Designing a minibinder against an enoyl-ACP reductase-like protein

The target was a bacterial enoyl-ACP reductase-like protein: MHEVAAYYGRLNCLVNLSATYLDDGVVSGRETWLTALNINVVSAVRAAQLVHPYFMIAGGGAIVSFTSISSSVAQTGRWLYPASKATLLQVTRSMAMDYAADHIRVNSVSPGWTWSRVMDELTQGNRQKTDEIAADYHLLGRVGDPEEIAQVVAFLLSDLASFVTGADYTVDGGYSAMGPEQAKPAISRLAE

The starting binder was: GEEEDDFAEDLIFAIIFFLIKFFRRNSSRPFFIIVNVFDDDSRKFYFIYISSHGITIFIDRRR

The two are predicted to dock like this:
């Protein structure tokens, strides 16, 4: 961190993308728990602490941390990742509260399913199949693109978001707004 | 799993490229961004520094 400030002379934005999907669910041992929490939560806190003096020199700043749709709902077999991301969601609020006097805004983004090279390779480029499967879980009927996540991150880092702090932005095509019926009404099944 | 770790890497690169493009087009001020990253393959933390002048990668060697 010190080398970065010396080389460029200024620092006013932080993006916390540090994460692992390490999770053995119900059988996760102590060391696995501590590792997941260290990578997914503590690293974001430490990064914020390290950049804070430089944000003070810059007269303020903005922080965006990557939470998850898993922060708020259970997923079968996943204990560490959802717990860590729920913790980070609350840490985001605490940082926003305590950094507000320093002119530092702190927000999170919670992505839904997002197209990637791995997903491209797994499906042999079959985006249509991926979107058809995702349609059961996303109101917008598809997976997102990384650029759609990045646009919200850029907004939250920019002065356009000057009154936004302590917020979590779900960028998930409606995934987290959907109830247990998903996109398929249960009433028609009852009438059959 | 390893597929999920590769997803994070792809997202990181897409975010970095978009942030550079967005801020160069939409800001008259210099911008200075740190991206905090963990690479599951190497088990290392990285800081990626992005500015209006370029990108620099620093390995975080803290314990």
């Amino acid at each position: 961190m010190h080398e970065v400030a010396a080389y460029y002379g200024r620092l006013n934005c932080l993006v916390n993308l540090s994460a692992t999907y390490l999770d053995d669910g119900v059988v996760s041992g102590r060391e696995t728990w501590l590792t997941a929490l260290n990578i997914n939560v503590v690293s974001a806190v430490r990064a914020a602490q390290l950049v804070h003096p430089y944000f003070m020199i810059a007269g303020g700043g903005a922080i965006v941390s990557f939470t998850s749709i898993s922060s708020s709902v259970a997923q079968t077999g996943r204990w560490l990742y959802p717990a860590s991301k729920a913790t980070l969601l609350q840490v985001t609020r605490s940082m926003a509260m305590d950094y507000a006097a320093d002119h530092i805004r702190v927000n999170s983004v919670s992505p839904g399913w997002t197209w990637s090279r791995v997903m491209d390779e797994l499906t042999q480029g079959n985006r249509q199949k991926t979107d058809e499967i995702a349609a059961d879980y996303h109101l917008l009927g598809r997976v997102g693109d990384p650029e759609e996540i990045a646009q919200v991150v850029a907004f939250l880092l920019s002065d356009l978001a000057s009154f936004v702090t302590g917020a979590d932005y779900t960028v998930d095509g409606g995934y987290s707004a959907m109830g247990p019926e998903q996109a398929k009404p249960a009433i028609s099944r009852l009438a059959e | 799993g390893e597929e999920e770790d590769d997803f994070a890497e792809d997202l990181i690169f897409a975010i970095i490229f978009f942030l550079i493009k967005f801020f160069r087009r939409n800001s008259s001020r210099p911008f200075f961004i740190i991206v905090n990253v963990f690479d599951d393959d190497s088990r290392k933390f990285y800081f990626i520094y992005i500015s209006s002048h370029g990108i620099t990668i620093f390995i975080d060697r803290r314990r």

Every structure and every effect on binding described here came from computation, not experiment.

1. We began with V35K and V37A. V35, in the binder's first strand, rested against target V15 and L17, while V37 grazed L17 and S18. With these mutations, predicted recognition deteriorated sharply, and we kept the starting design. No reliable pose emerged, perhaps because a lysine among nonpolar residues was costly.

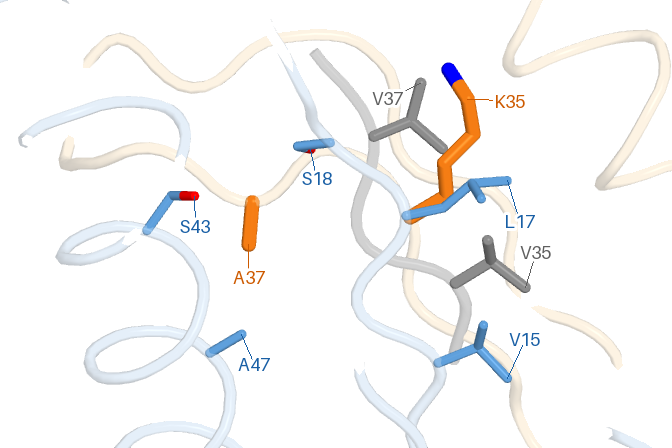
V35K and V37A near target V15, L17 and S18, with old side chains gray, new ones orange and target residues blue. Throughout, dashed lines are the polar contacts of just the one model drawn; the discussion ignores those that don't recur across predictions.

2. Next came I34L and F58K. I34, in the first strand, touched target M1, L11 and L14; F58, in the third, touched V4. According to the prediction, the pair made the binder better at holding the target, giving a new working design. L34 gave up M1 but kept its backbone pairing, and binder P30 gained a hydrogen bond to target N12. The strand may have settled more comfortably.

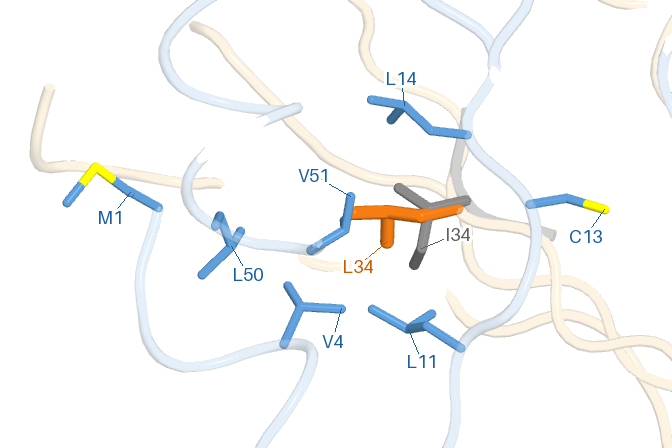
I34L near target M1, L11 and L14.

3. We then made E4H and F22Y. Loop residue E4 formed a salt bridge with target R78, and helix residue F22 lay against A154 and S158. The computed outcome was essentially no change, so neither was kept. H4 only brushed target V118, and Y22 retained S158. The salt bridge seemed dispensable.

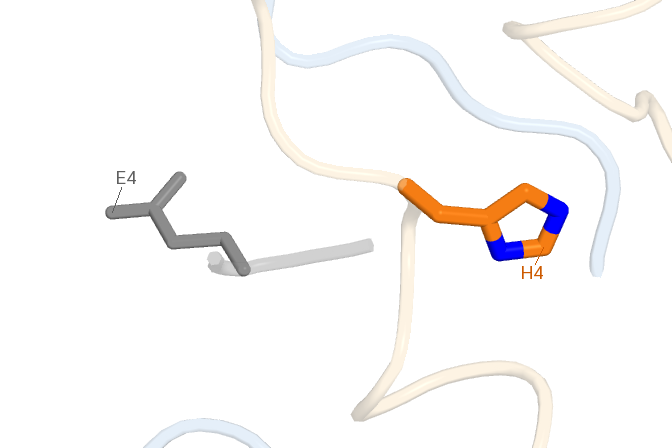
E4H, with the old binder overlaid on the new pose and no target residue close enough to draw.

4. This step combined E3K, L19Q, I33T and F45D. The old residues met target V118, A154 and L157, C13, and I39 and S43, respectively. The variant was predicted to bind about as strongly and was set aside. Q19 still reached target L157, T33 kept C13, and D45 hydrogen-bonded to S18, possibly offsetting lost packing.

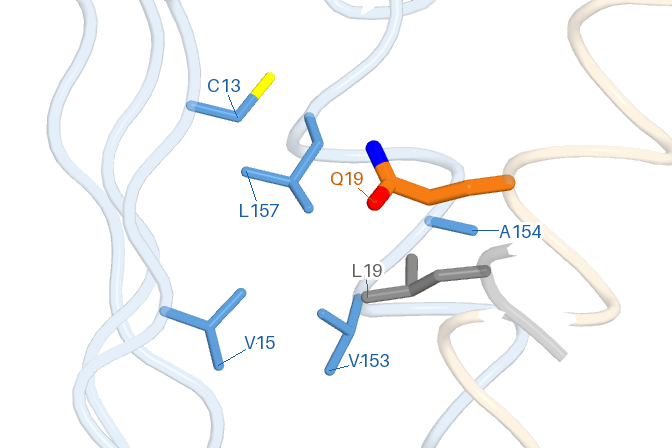
L19Q near target A154 and L157.

5. We tried E4H, L11Y, F32Y and F38D. E4 paired with target R78, helix residue L11 touched F66, P146 and I149, strand residue F32 lay along R10 to N12, and loop residue F38 covered S18, T20 and I39. Predicted recognition improved, and all four entered the working design. The pose shifted: Y11 also reached target L17 and T114, Y32 hydrogen-bonded to R10, and D38 bonded to S43 and the A19 backbone. Fuller packing and new polar bonds plausibly shared the credit.

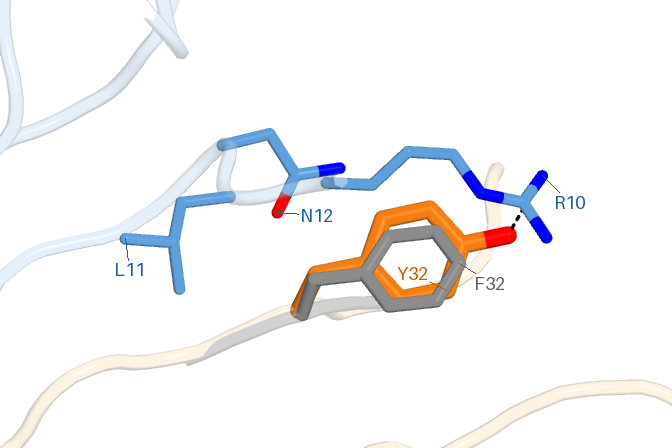
F32Y beside target R10, L11 and N12.

6. Then came A8K, D39L, D40S and R62V. A8 touched target L17 and D40 touched T20; D39 and R62 made only glancing contacts. The prediction left the binder worse at holding the target, so we dropped the set. K8 gained a hydrogen bond to target A19, but S40 lost T20, which may have mattered more.

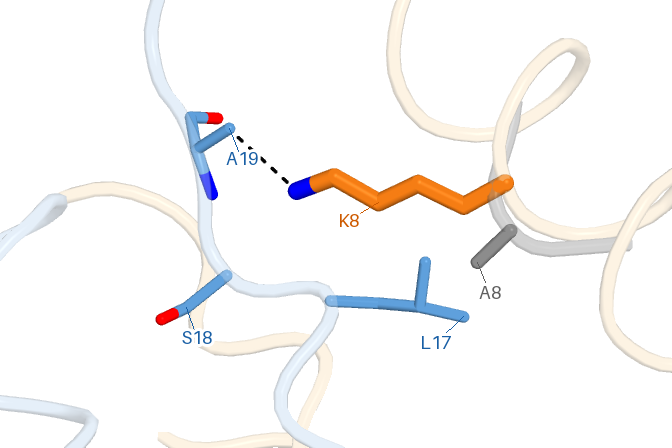
A8K near target L17, S18 and A19.

7. We introduced F7H, I33L and F47Y. F7 skimmed target Y21, I33 touched C13, and F47, in the second strand, met V4, Y8 and L11. The computed outcome was an improvement, and this became the working design. H7 had no lasting partner and Y47 lost Y8, but L33 extended to target L14 and V15, and binder V35 packed against L17. Closer packing along the first strand was a likely contributor.

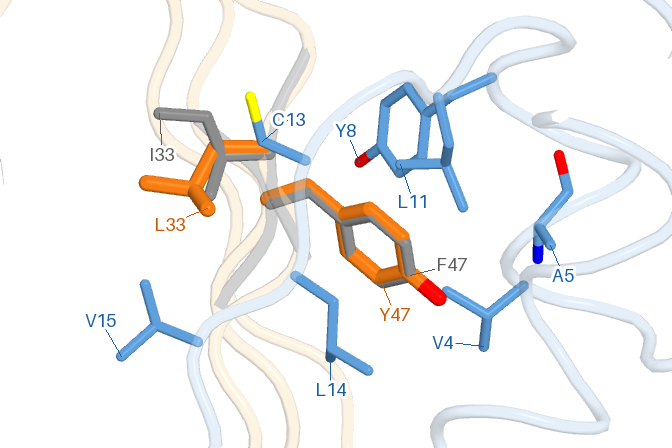
F47Y and I33L near target V4, L11, C13, L14 and V15.

8. Next were H4I, Y49F and K58F. H4 grazed target Y21, strand residue Y49 hydrogen-bonded to the Y8 and R10 backbone, and K58 touched Y8. This variant was expected to bind far less strongly and was discarded. Both phenylalanines reached target Y7, but position 49's hydrogen bonds vanished, as did binder D38's bond to target A19. Such scattered losses suggested a wider disturbance.

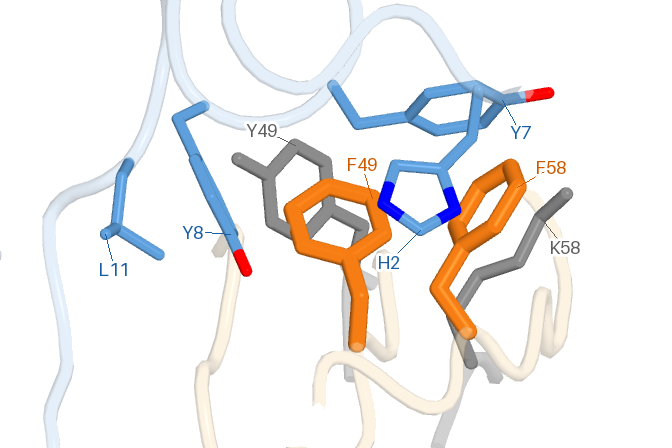
Y49F and K58F near target Y7, Y8 and L11.

9. We combined A8K, F22Y and F45Y. A8 brushed target L17, F22 lay across A154, F155, S158 and L160, and F45 touched L50. Modelled recognition improved, and the working design took all three. The tyrosines kept the same partners and K8 merely skimmed target L17 to A19, so the contacts did not explain the gain.

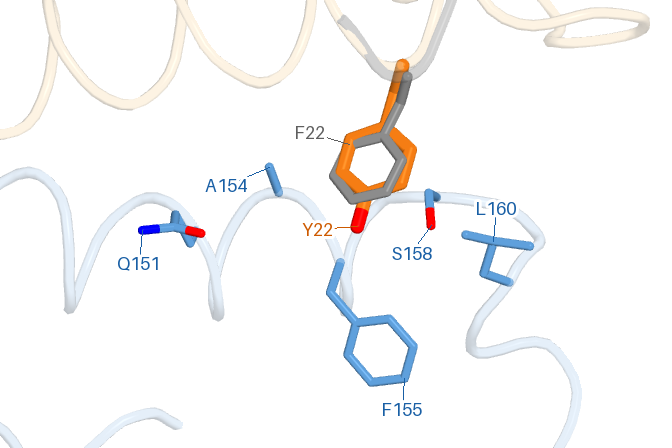
F22Y against target A154, F155, S158 and L160.

10. We moved to R43I, T56E and R62V in the later strands. R43 grazed target N38 and I39, T56 touched Y8, and R62 had no regular partner. By the prediction, the binder held the target less well, and we left these behind. E56 kept Y8, V62 reached target H2, and I43 lost contact. Removing two arginines while adding a glutamate may have been electrostatically unfavorable.

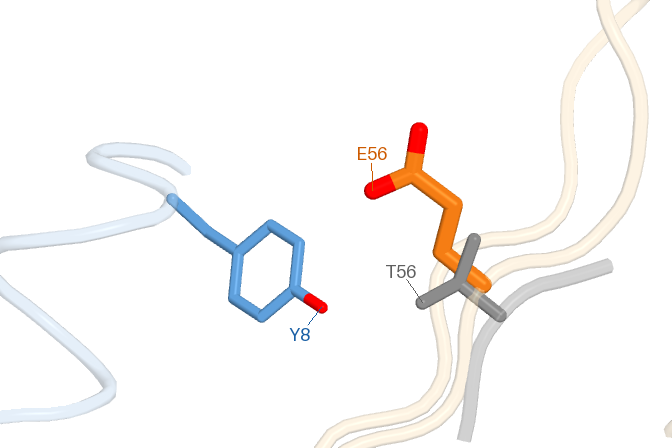
T56E beside target Y8.

11. The next mutations were P30K, Y32W and Y47R. P30's backbone bonded to target N12, Y32 hydrogen-bonded to R10, and Y47 packed against V4, A5 and L11. The computed outcome was a steep decline, and none was kept. K30 preserved its bond, but W32 lost the bond to R10 and R47 only grazed target Y8. Arginine probably suited that nonpolar patch poorly.

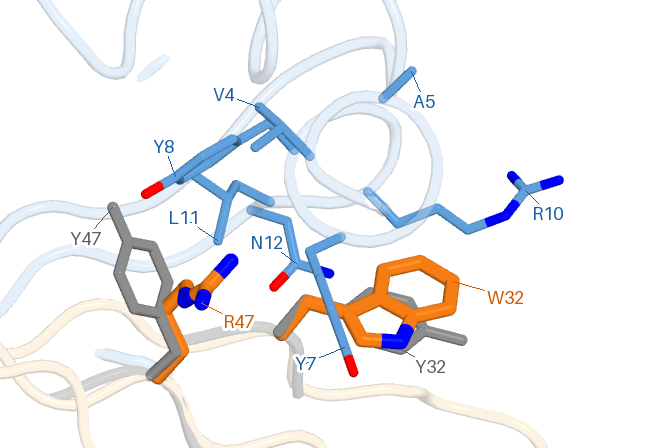
Y32W and Y47R near target V4, A5, Y8, R10 and L11.

12. We tested H4E, H7F and Y49K. H4 was free, H7 now touched target R117 and V118, and Y49 met Y8 and bonded to R10's backbone. The variant was expected to bind about as strongly, so the working design stood. E4 found target W113 and M119, F7 moved to L17, A19 and F66, and K49 lost contact. Either gains balanced losses or Y49 was not essential.

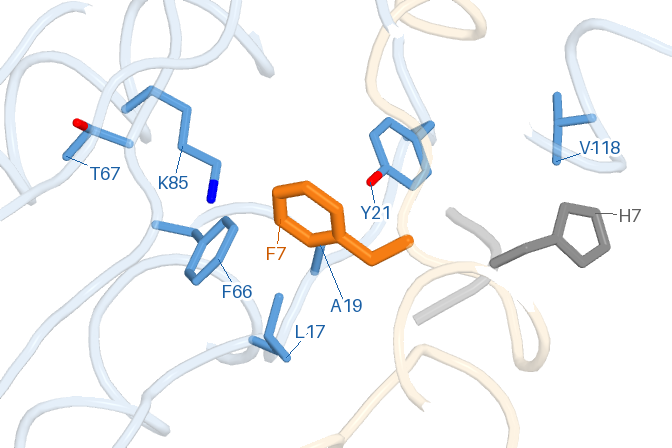
H7F near target L17, A19, Y21 and F66.

13. Then we made H7G, D10N and V37T. H7 rested on target R117 and V118, helix residue D10 bonded to R117's backbone and touched P146, and V37 touched L17. Predicted recognition continued much as before, and we adopted nothing. G7 lost contact, N10 leaned on R117, and T37 just brushed L17 and S18, suggesting that these positions were forgiving.

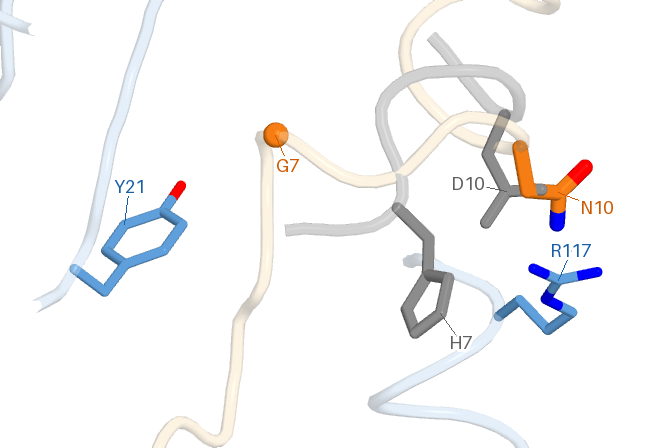
H7G and D10N near target Y21 and R117.

14. This step brought D10Y, F18M, R29L and Y49F. D10 and Y49 bonded to target backbone, helix residue F18 covered E147, A150 and Q151, and loop residue R29 formed a salt bridge with D159. The prediction made the binder worse at holding the target, and the set was dropped. M18 kept its partners, but both hydrogen bonds and the salt bridge disappeared. Since the earlier losses of those hydrogen bonds in steps 12 and 13 were tolerated, the bridge was a reasonable suspect.

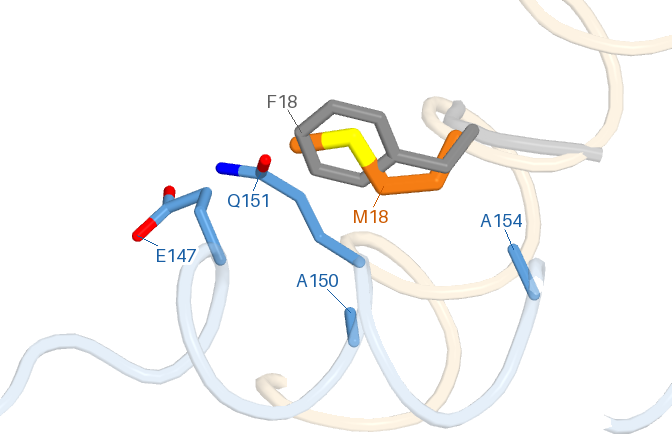
F18M against target E147, A150 and Q151.

15. We tried L19M, N36S and R62Y. L19 touched target A154 and L157, strand residue N36 hydrogen-bonded to N16, S18 and S43, and R62 was free. The computed outcome was a decline, so we kept the working design. M19 held its partners and Y62 reached target M1. S36 preserved the backbone pairing but lost N16, S43 and A47, probably because serine was too short.

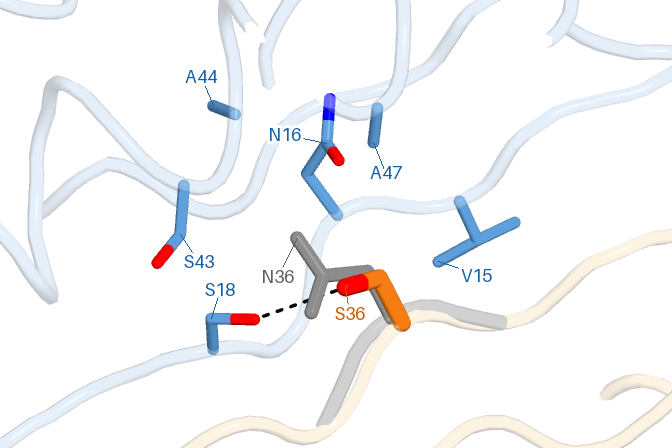
N36S near target N16, S18, S43 and A47.

16. Next came E2F, Y32K and R43W. E2 skimmed target Y21, Y32 bonded to R10, and R43 grazed N38 and I39. The variant was predicted to bind much less strongly and was discarded. The pose shifted, with F2 reaching target W113 and M119, and W43 reaching R46. K32 lost the side-chain bond to R10, and their like charges may have repelled.

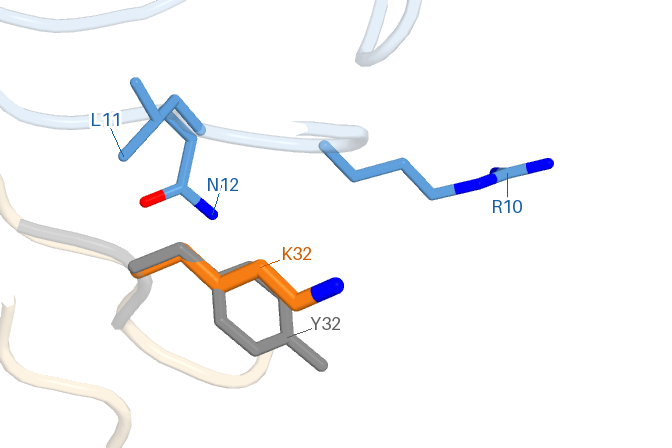
Y32K beside target R10, L11 and N12.

17. We paired D6E with R43I. Loop residue D6 had no consistent partner, and R43 lightly touched target N38 and I39. Modelled recognition deteriorated, and neither was retained. E6 grazed target R117, and I43 again lost contact. Every set replacing R43 had fared worse, hinting at a role its sparse contacts did not explain.

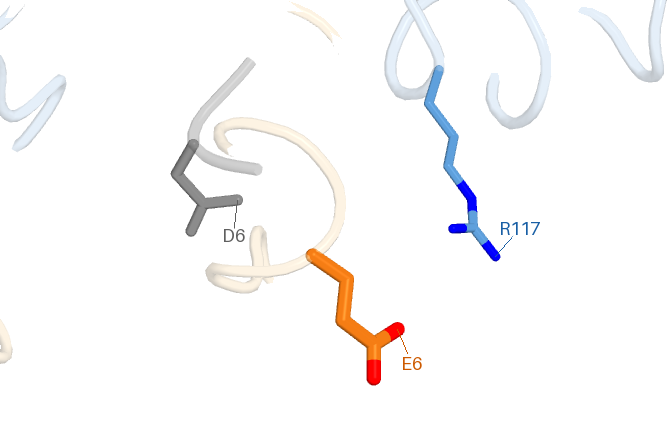
D6E near target R117.

18. We made D6Y, L19D and R29M. D6 was free, L19 packed against target A154 and L157, and R29 paired with D159. According to the prediction, the binder became far worse at holding the target, and the working design stayed. Y6 made only fleeting contacts, while D19 and M29 made none that lasted. Position 19 had tolerated glutamine, so aspartate's charge or shortness probably compounded the lost salt bridge.

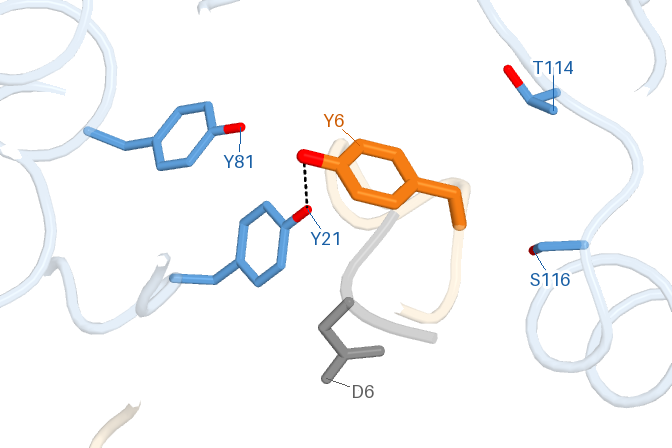
D6Y near target Y21, T114 and S116.

The best design was that of step 9, which also carried the mutations of steps 2, 5 and 7 and was predicted to bind far better than the start: GEEHDDHKEDYIFAIIFFLIKYFRRNSSRPFYLLVNVDDDDSRKYYYIYISSHGITIKIDRRR

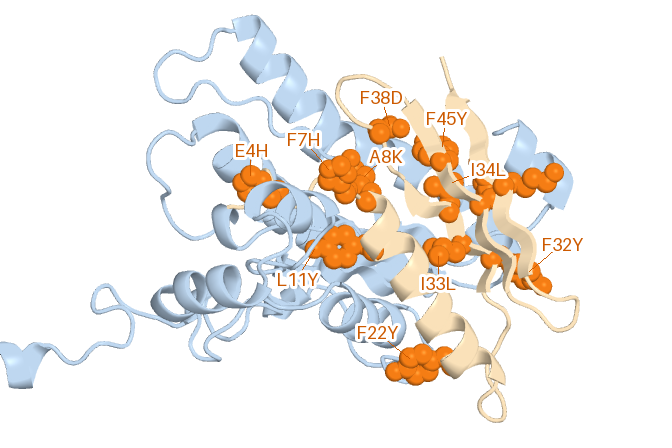
The final complex, with the target pale blue, the binder pale orange and side chains differing from the start as orange spheres.

The predictions favored a binder strand, residues 32 to 36, paired with the target backbone from N12 to S18. They favored tyrosine at 32 to bond with target R10, leucines at 33 and 34, valine at 35, asparagine at 36 to reach target N16 and S43, and aspartate at 38, also facing S43. On the binder's helix, they favored bulky, uncharged side chains: Y11 against target F66 and I149, and I15, F18, L19 and Y22 along target E147 to L160. Binder Y47 covered target V4 and L11, and binder R29 paired with target D159.

Because mutations always came in groups, these preferences remained inferences. The predictions argued against aspartate at binder position 19, positive charges at 32, 35 and 47, shortening N36, and replacing R29 or R43. Extra contacts from the binder's N-terminal loop brought no clear predicted benefit.